Designing an antibody Fv against a DUF6968 domain

This site on a DUF6968 domain-containing protein from Pseudomonadota poses a problem of mixed chemistry. Aromatic and aliphatic side chains lie across helix and strands, close to arginines, aspartates and exposed backbone. A binder has to cover the nonpolar surface while giving partners to the polar groups it takes away from water.

The target sequence is: MSTEQDDFQVSLERRLKVQRNPDSIVDIIIQIGYPKWTEPDIEARCPVAIRGDLGRVSDIAGIDPIDAMKNALTFVETYLKQKDSQTKVLWPDGESYF

The starting Fv is: VH: QVQLQQPGTDLVKPGASVKLSCKASGYIFTGFFFHWVKQRPGQGLEWIGNIFTELTFSNQNEKFKNKATLTVDKSSSTAYMHLSSLTSEDSAVYYCAIDFDQEVYWGQGTTLTVSS VL: DIVMTQSQKFMSTSVGDRVSVTCKASQNIKNELAWYQQKPGQSPKALIYSASNRQSGVPDRFTGSGSGTDFTLTISDVQSEDLTEYFCEQYYKQPFTFGGGTKLEIK

Here is the predicted structure of the unmutated complex.
């Protein structure tokens, strides 16, 4: 039996670090699922999580699956930019993400 | 320092609606999640939902989808929660909290009393 | 919904002691677990995020541990102001949910 289960199938993932100060560096994982129609020809939604940080957020809506994915990526970019203005967002090797 | 200001009390009649406010100060208002949490004596804490201040995007507990509506006003740095069709079950302390960069700061709460 | 269980509603302790408050999730939540302190008549205060990281300004005597389904908040060298209520919260899956709380009382 599975002992570990994500709440959606992950299509895209990015591992990052957040540094509040030299002695406080934590891992976060950006996860984006597969966008799917939720109302055929009307609305699609895309799962998103920021593990180690926000956790699971509501699925992000769009007018079709491509739009939902684009809106999900826009949300993540906006959130990370604001986070970087307060703390430092880093690639796993320590390079500045922005 | 982040500070969240909520009115201390609000008294309303059954069947009415109320709009609770949470005014933020001490930081740039954009790019944050505002959470709303309900606390009744003996019921513990219940997460109502949150709203992202930069985009029109919110997450909500299905239990409250016909009860609570979340909005933000960036110009006044204020998050709002509208509660409709009030009953005695809605009498509680309602907290807002801001969640950014894994830090959480709570308002002092608004005590809502629904009484005829 | 993910059920967060704090099996002991009350725990007795003394100033200077070491006490552990437990929280169990109904499914694996990785490390997406927070701990809060709430004093009577006050709003919750965040203590721990990501299961083990202290929020800014939280004294060293508060430590969080665990992952998956079993989590512990340990308070070393208990102070009189620590004799209050503690809640866990999962933010792994919506709706986010809280444990029922554990009140620390003087022995």
């Amino acid at each position: 039996m599975s002992t570990e289960q994500d709440d959606f199938q992950v299509s895209l993932e990015r591992r990052l670090k957040v540094q509040r100060n030299p002695d406080s560096i934590v891992d976060i994982i950006i996860q984006i699922g597969y966008p799917k129609w939720t109302e055929p020809d009307i609305e699609a939604r895309c799962p998103v999580a920021i593990r180690g940080d926000l956790g699971r957020v509501s699925d992000i809506a769009g007018i079709d699956p491509i739009d939902a994915m684009k809106n999900a990526l826009t949300f993540v970019e906006t959130y990370l930019k604001q986070k970087d203005s307060q703390t430092k967002v880093l690639w796993p090797d320590g390079e500045s993400y922005f | 320092q982040v500070q969240l200001q909520q009115p201390g009390t609000d008294l309303v009649k059954p069947g009415a609606s109320v709009k609770l406010s949470c005014k933020a100060s001490g930081y740039i208002f954009t790019g944050f999640f505002f959470h709303w949490v309900k606390q009744r004596p003996g019921q513990g804490l219940e997460w109502i939902g949150n709203i992202f201040t930069e985009l029109t995007f919110s997450n909500q507990n299905e239990k409250f989808k016909n009860k609570a509506t979340l909005t933000v006003d960036k110009s006044s740095s204020t998050a709002y929660m509208h509660l409709s069709s009030l009953t005695s079950e809605d009498s509680a302390v309602y907290y807002c909290a801001i969640d950014f960069d894994q830090e959480v700061y709570w308002g002092q709460g608004t005590t809502l009393t629904v009484s005829s | 919904d993910i059920v967060m269980t704090q099996s002991q509603k009350f725990m007795s302790t003394s100033v200077g002691d070491r006490v552990s408050v437990t929280c169990k999730a109904s499914q694996n939540i990785k490390n997406e677990l927070a701990w809060y302190q709430q004093k009577p008549g006050q709003s919750p205060k965040a203590l721990i995020y990501s299961a083990s990281n202290r929020q800014s300004g939280v004294p060293d005597r508060f430590t969080g541990s665990g992952s998956g389904t079993d989590f512990t908040l340990t308070i070393s060298d208990v102070q009189s102001e620590d004799l209050t209520e503690y809640f866990c919260e999962q933010y792994y899956k919506q709706p986010f949910t809280f444990g029922g709380g554990t009140k620390l009382e003087i022995k």

Every structure here is a computer model, and each gain, loss or tie in binding is likewise calculated rather than measured. Numbering is sequential along each chain, and the binder's residues are marked heavy or light. Each mutant is made from the running best and compared with it.

Mutant 1. Heavy Gln102 to Phe, in CDR-H3, is predicted to be beneficial. The glutamine hydrogen-bonds to the backbone of target Gly52 and rests against Asp53. Phenylalanine gives up that bond but keeps the Asp53 contact and reaches target Val18, Arg20, Val26 and Ile28. Covering this largely nonpolar patch probably outweighs both the lost bond and a lost salt bridge between heavy Asp101 and target Lys83. This mutant becomes the running best.

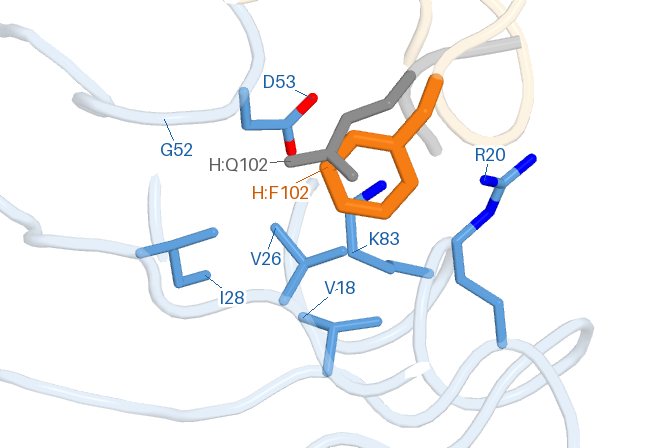
Heavy Gln102 to Phe near target Val18, Arg20, Val26 and Asp53, with the old side chain gray, the new one orange and target residues blue. Each close-up shows one of several predicted models, with close polar atoms joined by dashes; the discussion ignores those that don't recur across predictions.

Mutant 2. Heavy Phe52 to Thr, in CDR-H2, scores below the running best and is dropped. The original ring lies against target Phe75, which the short, polar threonine hardly reaches. Nearby, heavy Asn59 loses its hydrogen bond to target Ser58. The weakened aromatic packing is a likely cause.

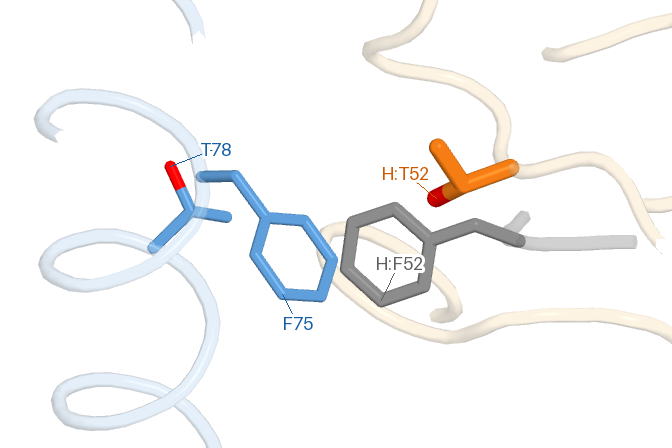
Heavy Phe52 to Thr, with target Phe75 and Thr78.

Mutant 3. Heavy Phe52 to Tyr is predicted to be neutral, so phenylalanine stays. Either ring sits against target Phe75, and the added hydroxyl gains no steady partner. This suggests that the ring is the useful part.

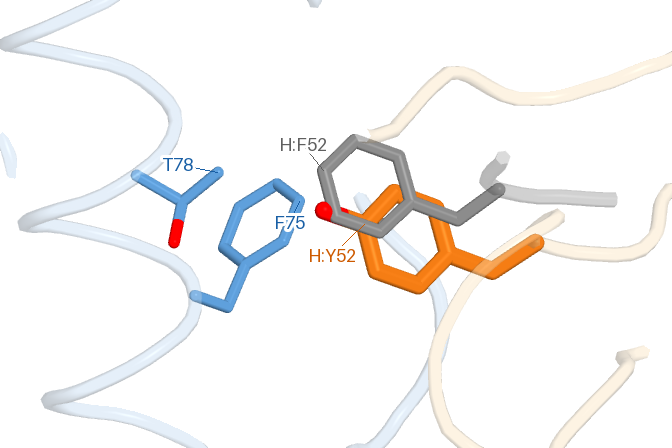
Heavy Phe52 to Tyr, with target Phe75 and Thr78.

Mutant 4. With light Tyr92 to Leu, in CDR-L3, the modelled interaction gets weaker. Tyrosine lies against target Asp7 and Arg51, and its backbone hydrogen-bonds to that arginine. Leucine only grazes them, and light Glu32 loses its bond to the backbone of target Gly52. A flat, partly polar ring seems to suit this charged surface better, and tyrosine is retained.

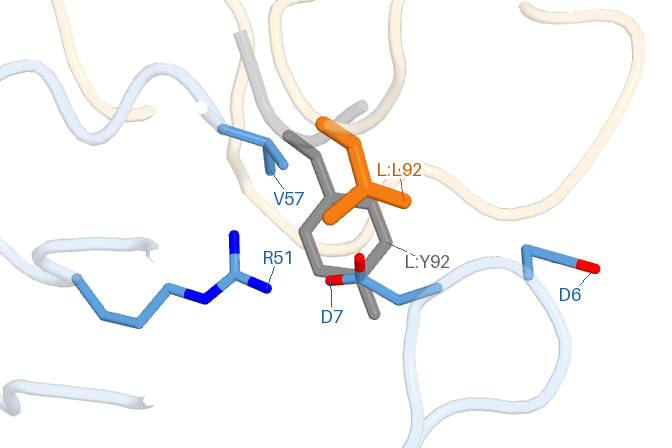
Light Tyr92 to Leu beside target Asp7, Arg51 and Val57.

Mutant 5. Heavy Phe100 to Tyr, in CDR-H3, scores level with the running best and is not adopted. The ring still touches target Gln86 and now hydrogen-bonds to it as well. A new bond may bring little when both partners must give up bonds to water to form it.

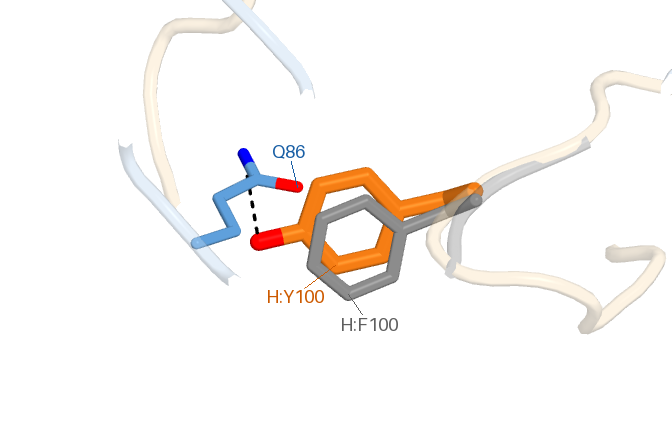
Heavy Phe100 to Tyr beside target Gln86.

Mutant 6. Heavy Asp101 to Glu, in CDR-H3, is computed to be unfavorable. Aspartate only brushes target Arg20 and Thr87, whereas the longer glutamate settles against Thr87. Although new contacts appear elsewhere, heavy Asp99 and light Tyr91 both lose their packing with target Leu54. The charge is unchanged, so the extra length may disturb the surrounding fit. Aspartate stays.

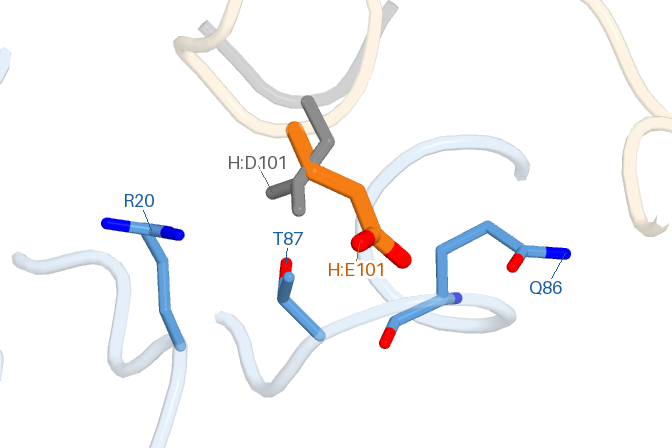
Heavy Asp101 to Glu, with target Arg20, Gln86 and Thr87.

Mutant 7. For light Tyr91 to Phe, in CDR-L3, the predicted effect is negative, and the mutation is discarded. Both residues cover target Leu54 and Gly55 and make a backbone-to-backbone hydrogen bond with Arg56. The contacts do not explain why the hydroxyl matters.

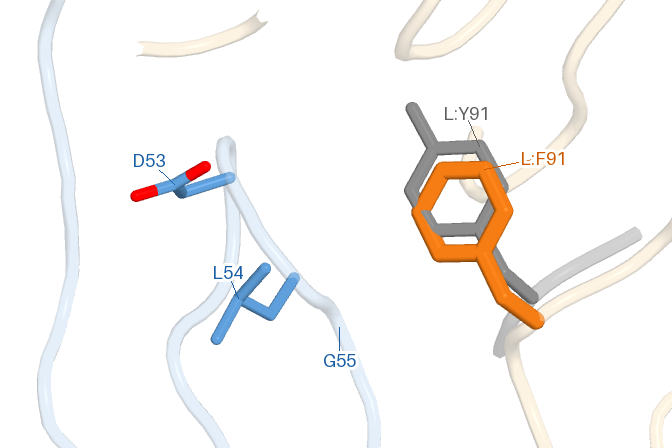
Light Tyr91 to Phe near target Asp53, Leu54 and Gly55.

Mutant 8. Heavy Leu55 to Phe, in CDR-H2, and light Glu32 to Asp, in CDR-L1, together score below the running best. Phenylalanine keeps leucine's contacts with target Thr74 and Phe75 and adds Asn71. The shorter acid keeps the salt bridge to target Arg51, but loses its packing there and its bond to the Gly52 backbone. Either the added bulk or the reduced reach could be responsible, and neither mutation is kept.

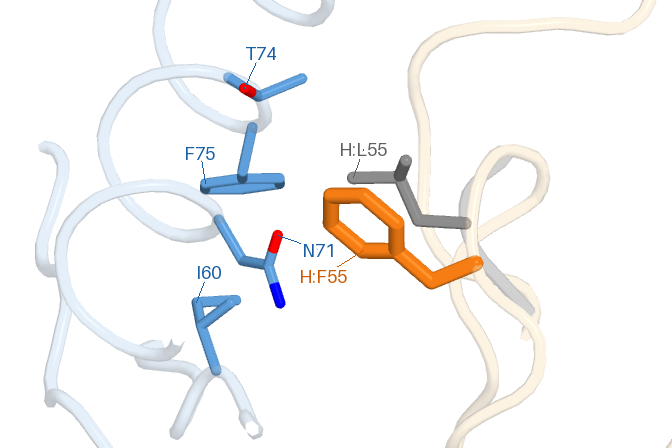
Heavy Leu55 to Phe, with target Ile60, Asn71, Thr74 and Phe75.

Mutant 9. Heavy Phe100 to Lys leaves the modelled interaction about the same. Lysine makes only glancing contact with target Gln86, where the ring sits closely. As neither loosening this contact nor adding a hydrogen bond changes the outcome, it probably contributes little. The running best is unchanged.

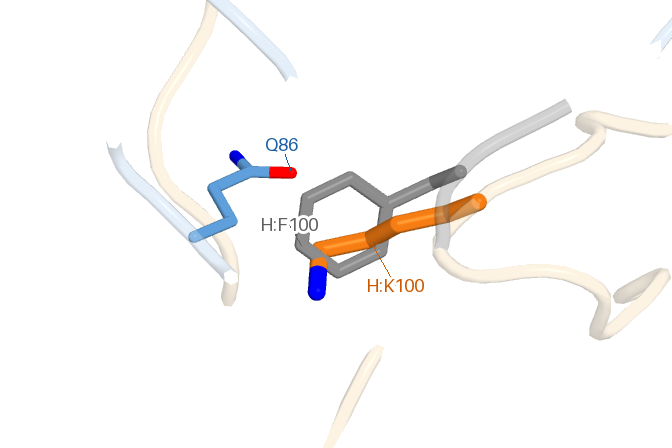
Heavy Phe100 to Lys beside target Gln86.

Mutant 10. Heavy Phe57 to Ile, in CDR-H2, is computed to be favorable and is carried forward. Phenylalanine touches target Ile60, while isoleucine meets both Ile60 and Phe75. Heavy Phe52 also gains contact with target Tyr79. The compact, branched side chain appears to fit this hydrophobic patch better, so a smaller residue can cover more of the surface that matters.

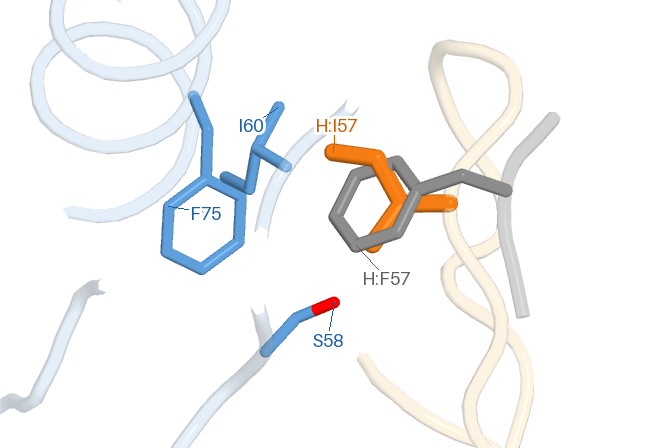
Heavy Phe57 to Ile among target Ser58, Ile60 and Phe75.

Mutant 11. Light Tyr92 to Arg is predicted to be deleterious. Arginine forms a salt bridge with target Asp6, but it brings positive charge close to target Arg51. Tyrosine's packing with target Asp7 and Arg51 disappears, along with its backbone hydrogen bond. Repulsion may contribute, though the leucine result suggests that losing the ring is costly in itself. Tyrosine stays.

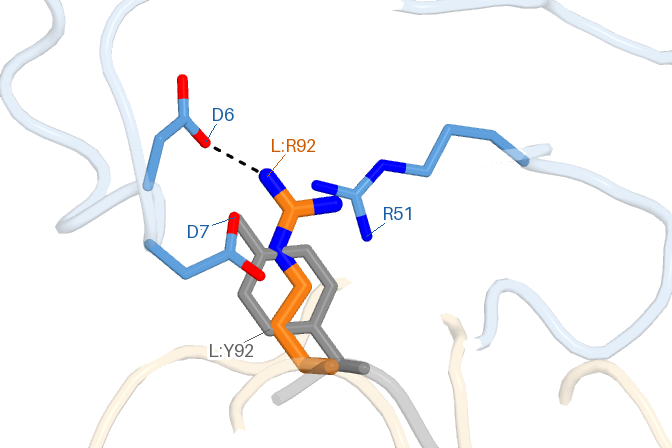
Light Tyr92 to Arg beside target Asp6, Asp7 and Arg51.

Mutant 12. When heavy Thr30 to Gly, in CDR-H1, is paired with light Ser50 to Phe, in CDR-L2, the modelled interaction gets weaker. Glycine loses threonine's side-chain and backbone hydrogen bonds to target Gln82. The new ring presses against target Gly52, which serine scarcely touches, and heavy Asp101 loses its backbone bond to target Arg20. The lost bonds may outweigh the added packing, but the mutations cannot be judged separately. Both are dropped.

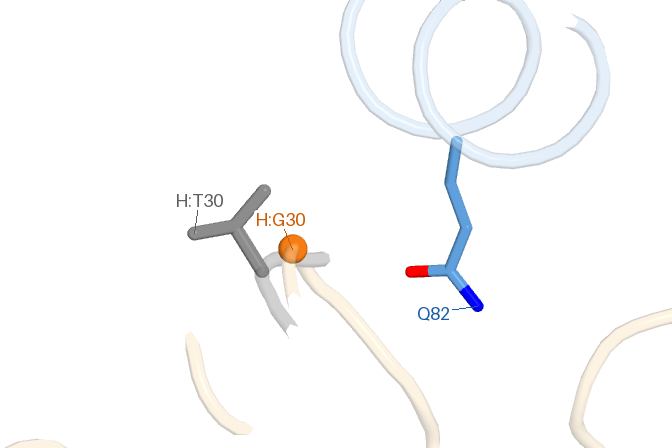
Heavy Thr30 to Gly beside target Gln82.

Mutant 13. Heavy Ile57 to Met is computed to be unfavorable, so isoleucine remains. Both side chains contact target Ile60 and Phe75, but heavy Asn59 loses a hydrogen bond to the backbone of target Val57. Since phenylalanine and methionine are also hydrophobic, isoleucine's advantage probably lies in its short, branched shape.

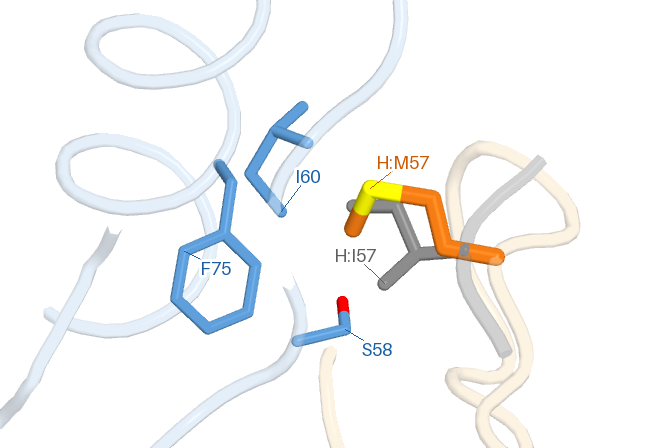
Heavy Ile57 to Met among target Ser58, Ile60 and Phe75.

Mutant 14. Heavy Phe52 to Leu has a negative predicted effect and is set aside. In the running best, the ring spans target Phe75, Thr78 and Tyr79, whereas leucine reaches only Phe75. The Fv shifts on the target, and heavy Leu55 and Ile57 both come away from target Phe75. Hydrophobicity alone seems insufficient here, and a broad ring may help seat the whole loop.

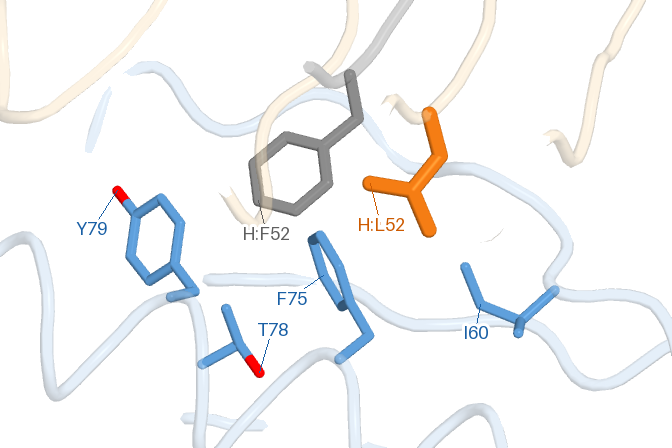
Heavy Phe52 to Leu, with target Ile60, Phe75, Thr78 and Tyr79.

Mutant 15. Heavy Phe29 to Asn, in CDR-H1, combined with light Gln94 to Leu, in CDR-L3, scores above the running best and replaces it. Heavy Phe29 only skims target Gln82, and asparagine makes no lasting target contact. Light Leu94 keeps glutamine's packing against target Arg56 but gives up its hydrogen bonds to the backbone of Arg56 and Val57. These contacts do not explain the gain, and neither mutation can be credited alone.

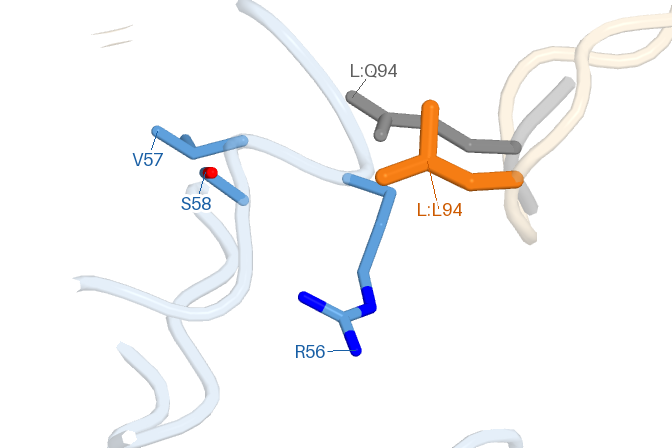
Light Gln94 to Leu near target Arg56, Val57 and Ser58.

Mutant 16. Heavy Phe52 to Tyr, made in this new background, is predicted to be neutral. Tyrosine stays against target Phe75 and exchanges the Tyr79 contact for a hydrogen bond to target Gln82. The trade appears even, and phenylalanine is retained.

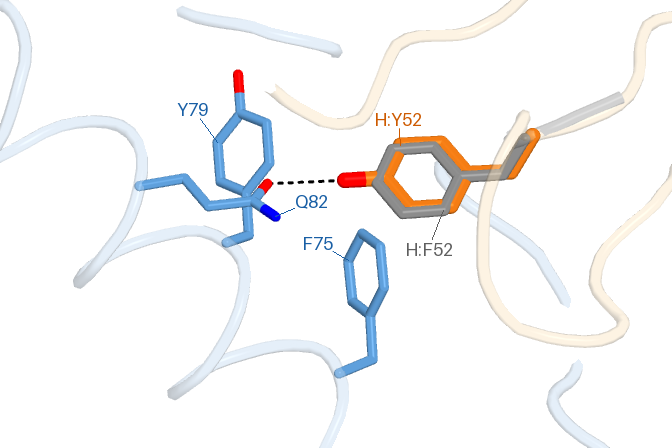
Heavy Phe52 to Tyr, with target Phe75, Tyr79 and Gln82.

Mutant 17. Heavy Phe52 to Tyr and heavy Phe100 to Tyr together score about the same as the running best, which stands. The tyrosines hydrogen-bond to target Gln82 and Gln86, respectively. Packing with target Phe75 and Gln86 persists, while that with Tyr79 is lost. Mutations that are neutral separately show no computed benefit in combination here.

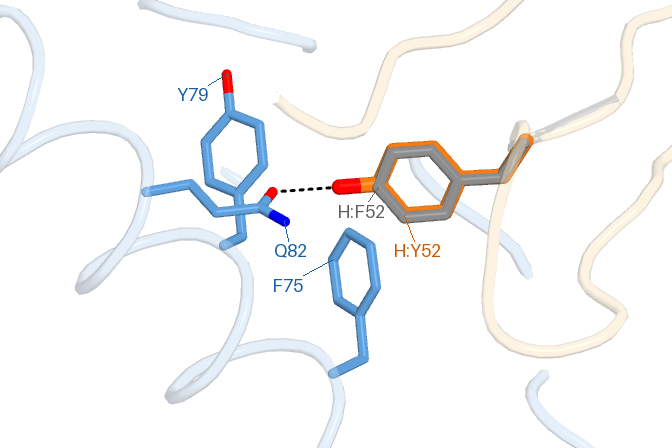
Heavy Phe52 to Tyr near target Phe75, Tyr79 and Gln82.

The best design overall is mutant 15, which is predicted to be far better than the starting Fv. It carries heavy Phe29 to Asn, heavy Phe57 to Ile, heavy Gln102 to Phe and light Gln94 to Leu.

Its sequence is: VH: QVQLQQPGTDLVKPGASVKLSCKASGYINTGFFFHWVKQRPGQGLEWIGNIFTELTISNQNEKFKNKATLTVDKSSSTAYMHLSSLTSEDSAVYYCAIDFDFEVYWGQGTTLTVSS VL: DIVMTQSQKFMSTSVGDRVSVTCKASQNIKNELAWYQQKPGQSPKALIYSASNRQSGVPDRFTGSGSGTDFTLTISDVQSEDLTEYFCEQYYKLPFTFGGGTKLEIK

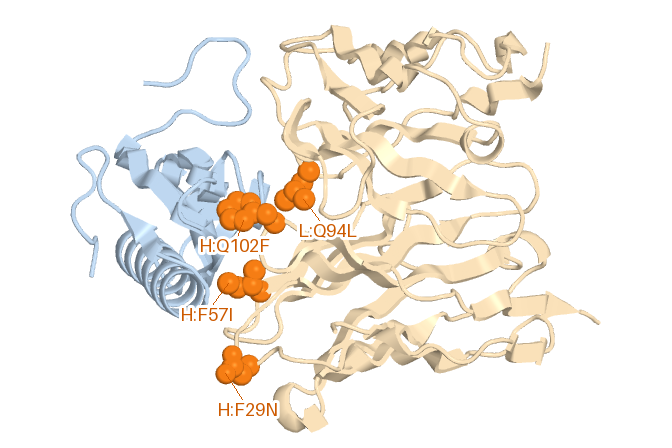
The whole final complex, with the target pale blue, the binder pale orange and the side chains that differ from the start as orange spheres.

Against this target, the predictions favor well-shaped cover for two nonpolar patches. Phenylalanine at heavy 102 suits the patch around target Val18 and Val26. The patch around target Ile60 and Phe75 prefers an aromatic ring at heavy 52 and compact isoleucine at heavy 57. On the light chain, tyrosine is favored at both 91 and 92, facing target Gly55 and Arg51, respectively. Heavy Asn29 and light Leu94 are supported only as a pair.

Around this packing, the best model matches charges: heavy Glu103 with target Arg20, light Glu32 with target Arg51, and light Lys30 with target Asp6, although none of these is tested alone. Heavy 100 accepts phenylalanine, tyrosine or lysine, and extra hydrogen bonds to target Gln82 or Gln86 bring no predicted gain. The predictions argue against removing the ring at heavy 52 or light 92, removing the hydroxyl of light Tyr91, lengthening heavy Asp101, or placing a longer side chain at heavy 57.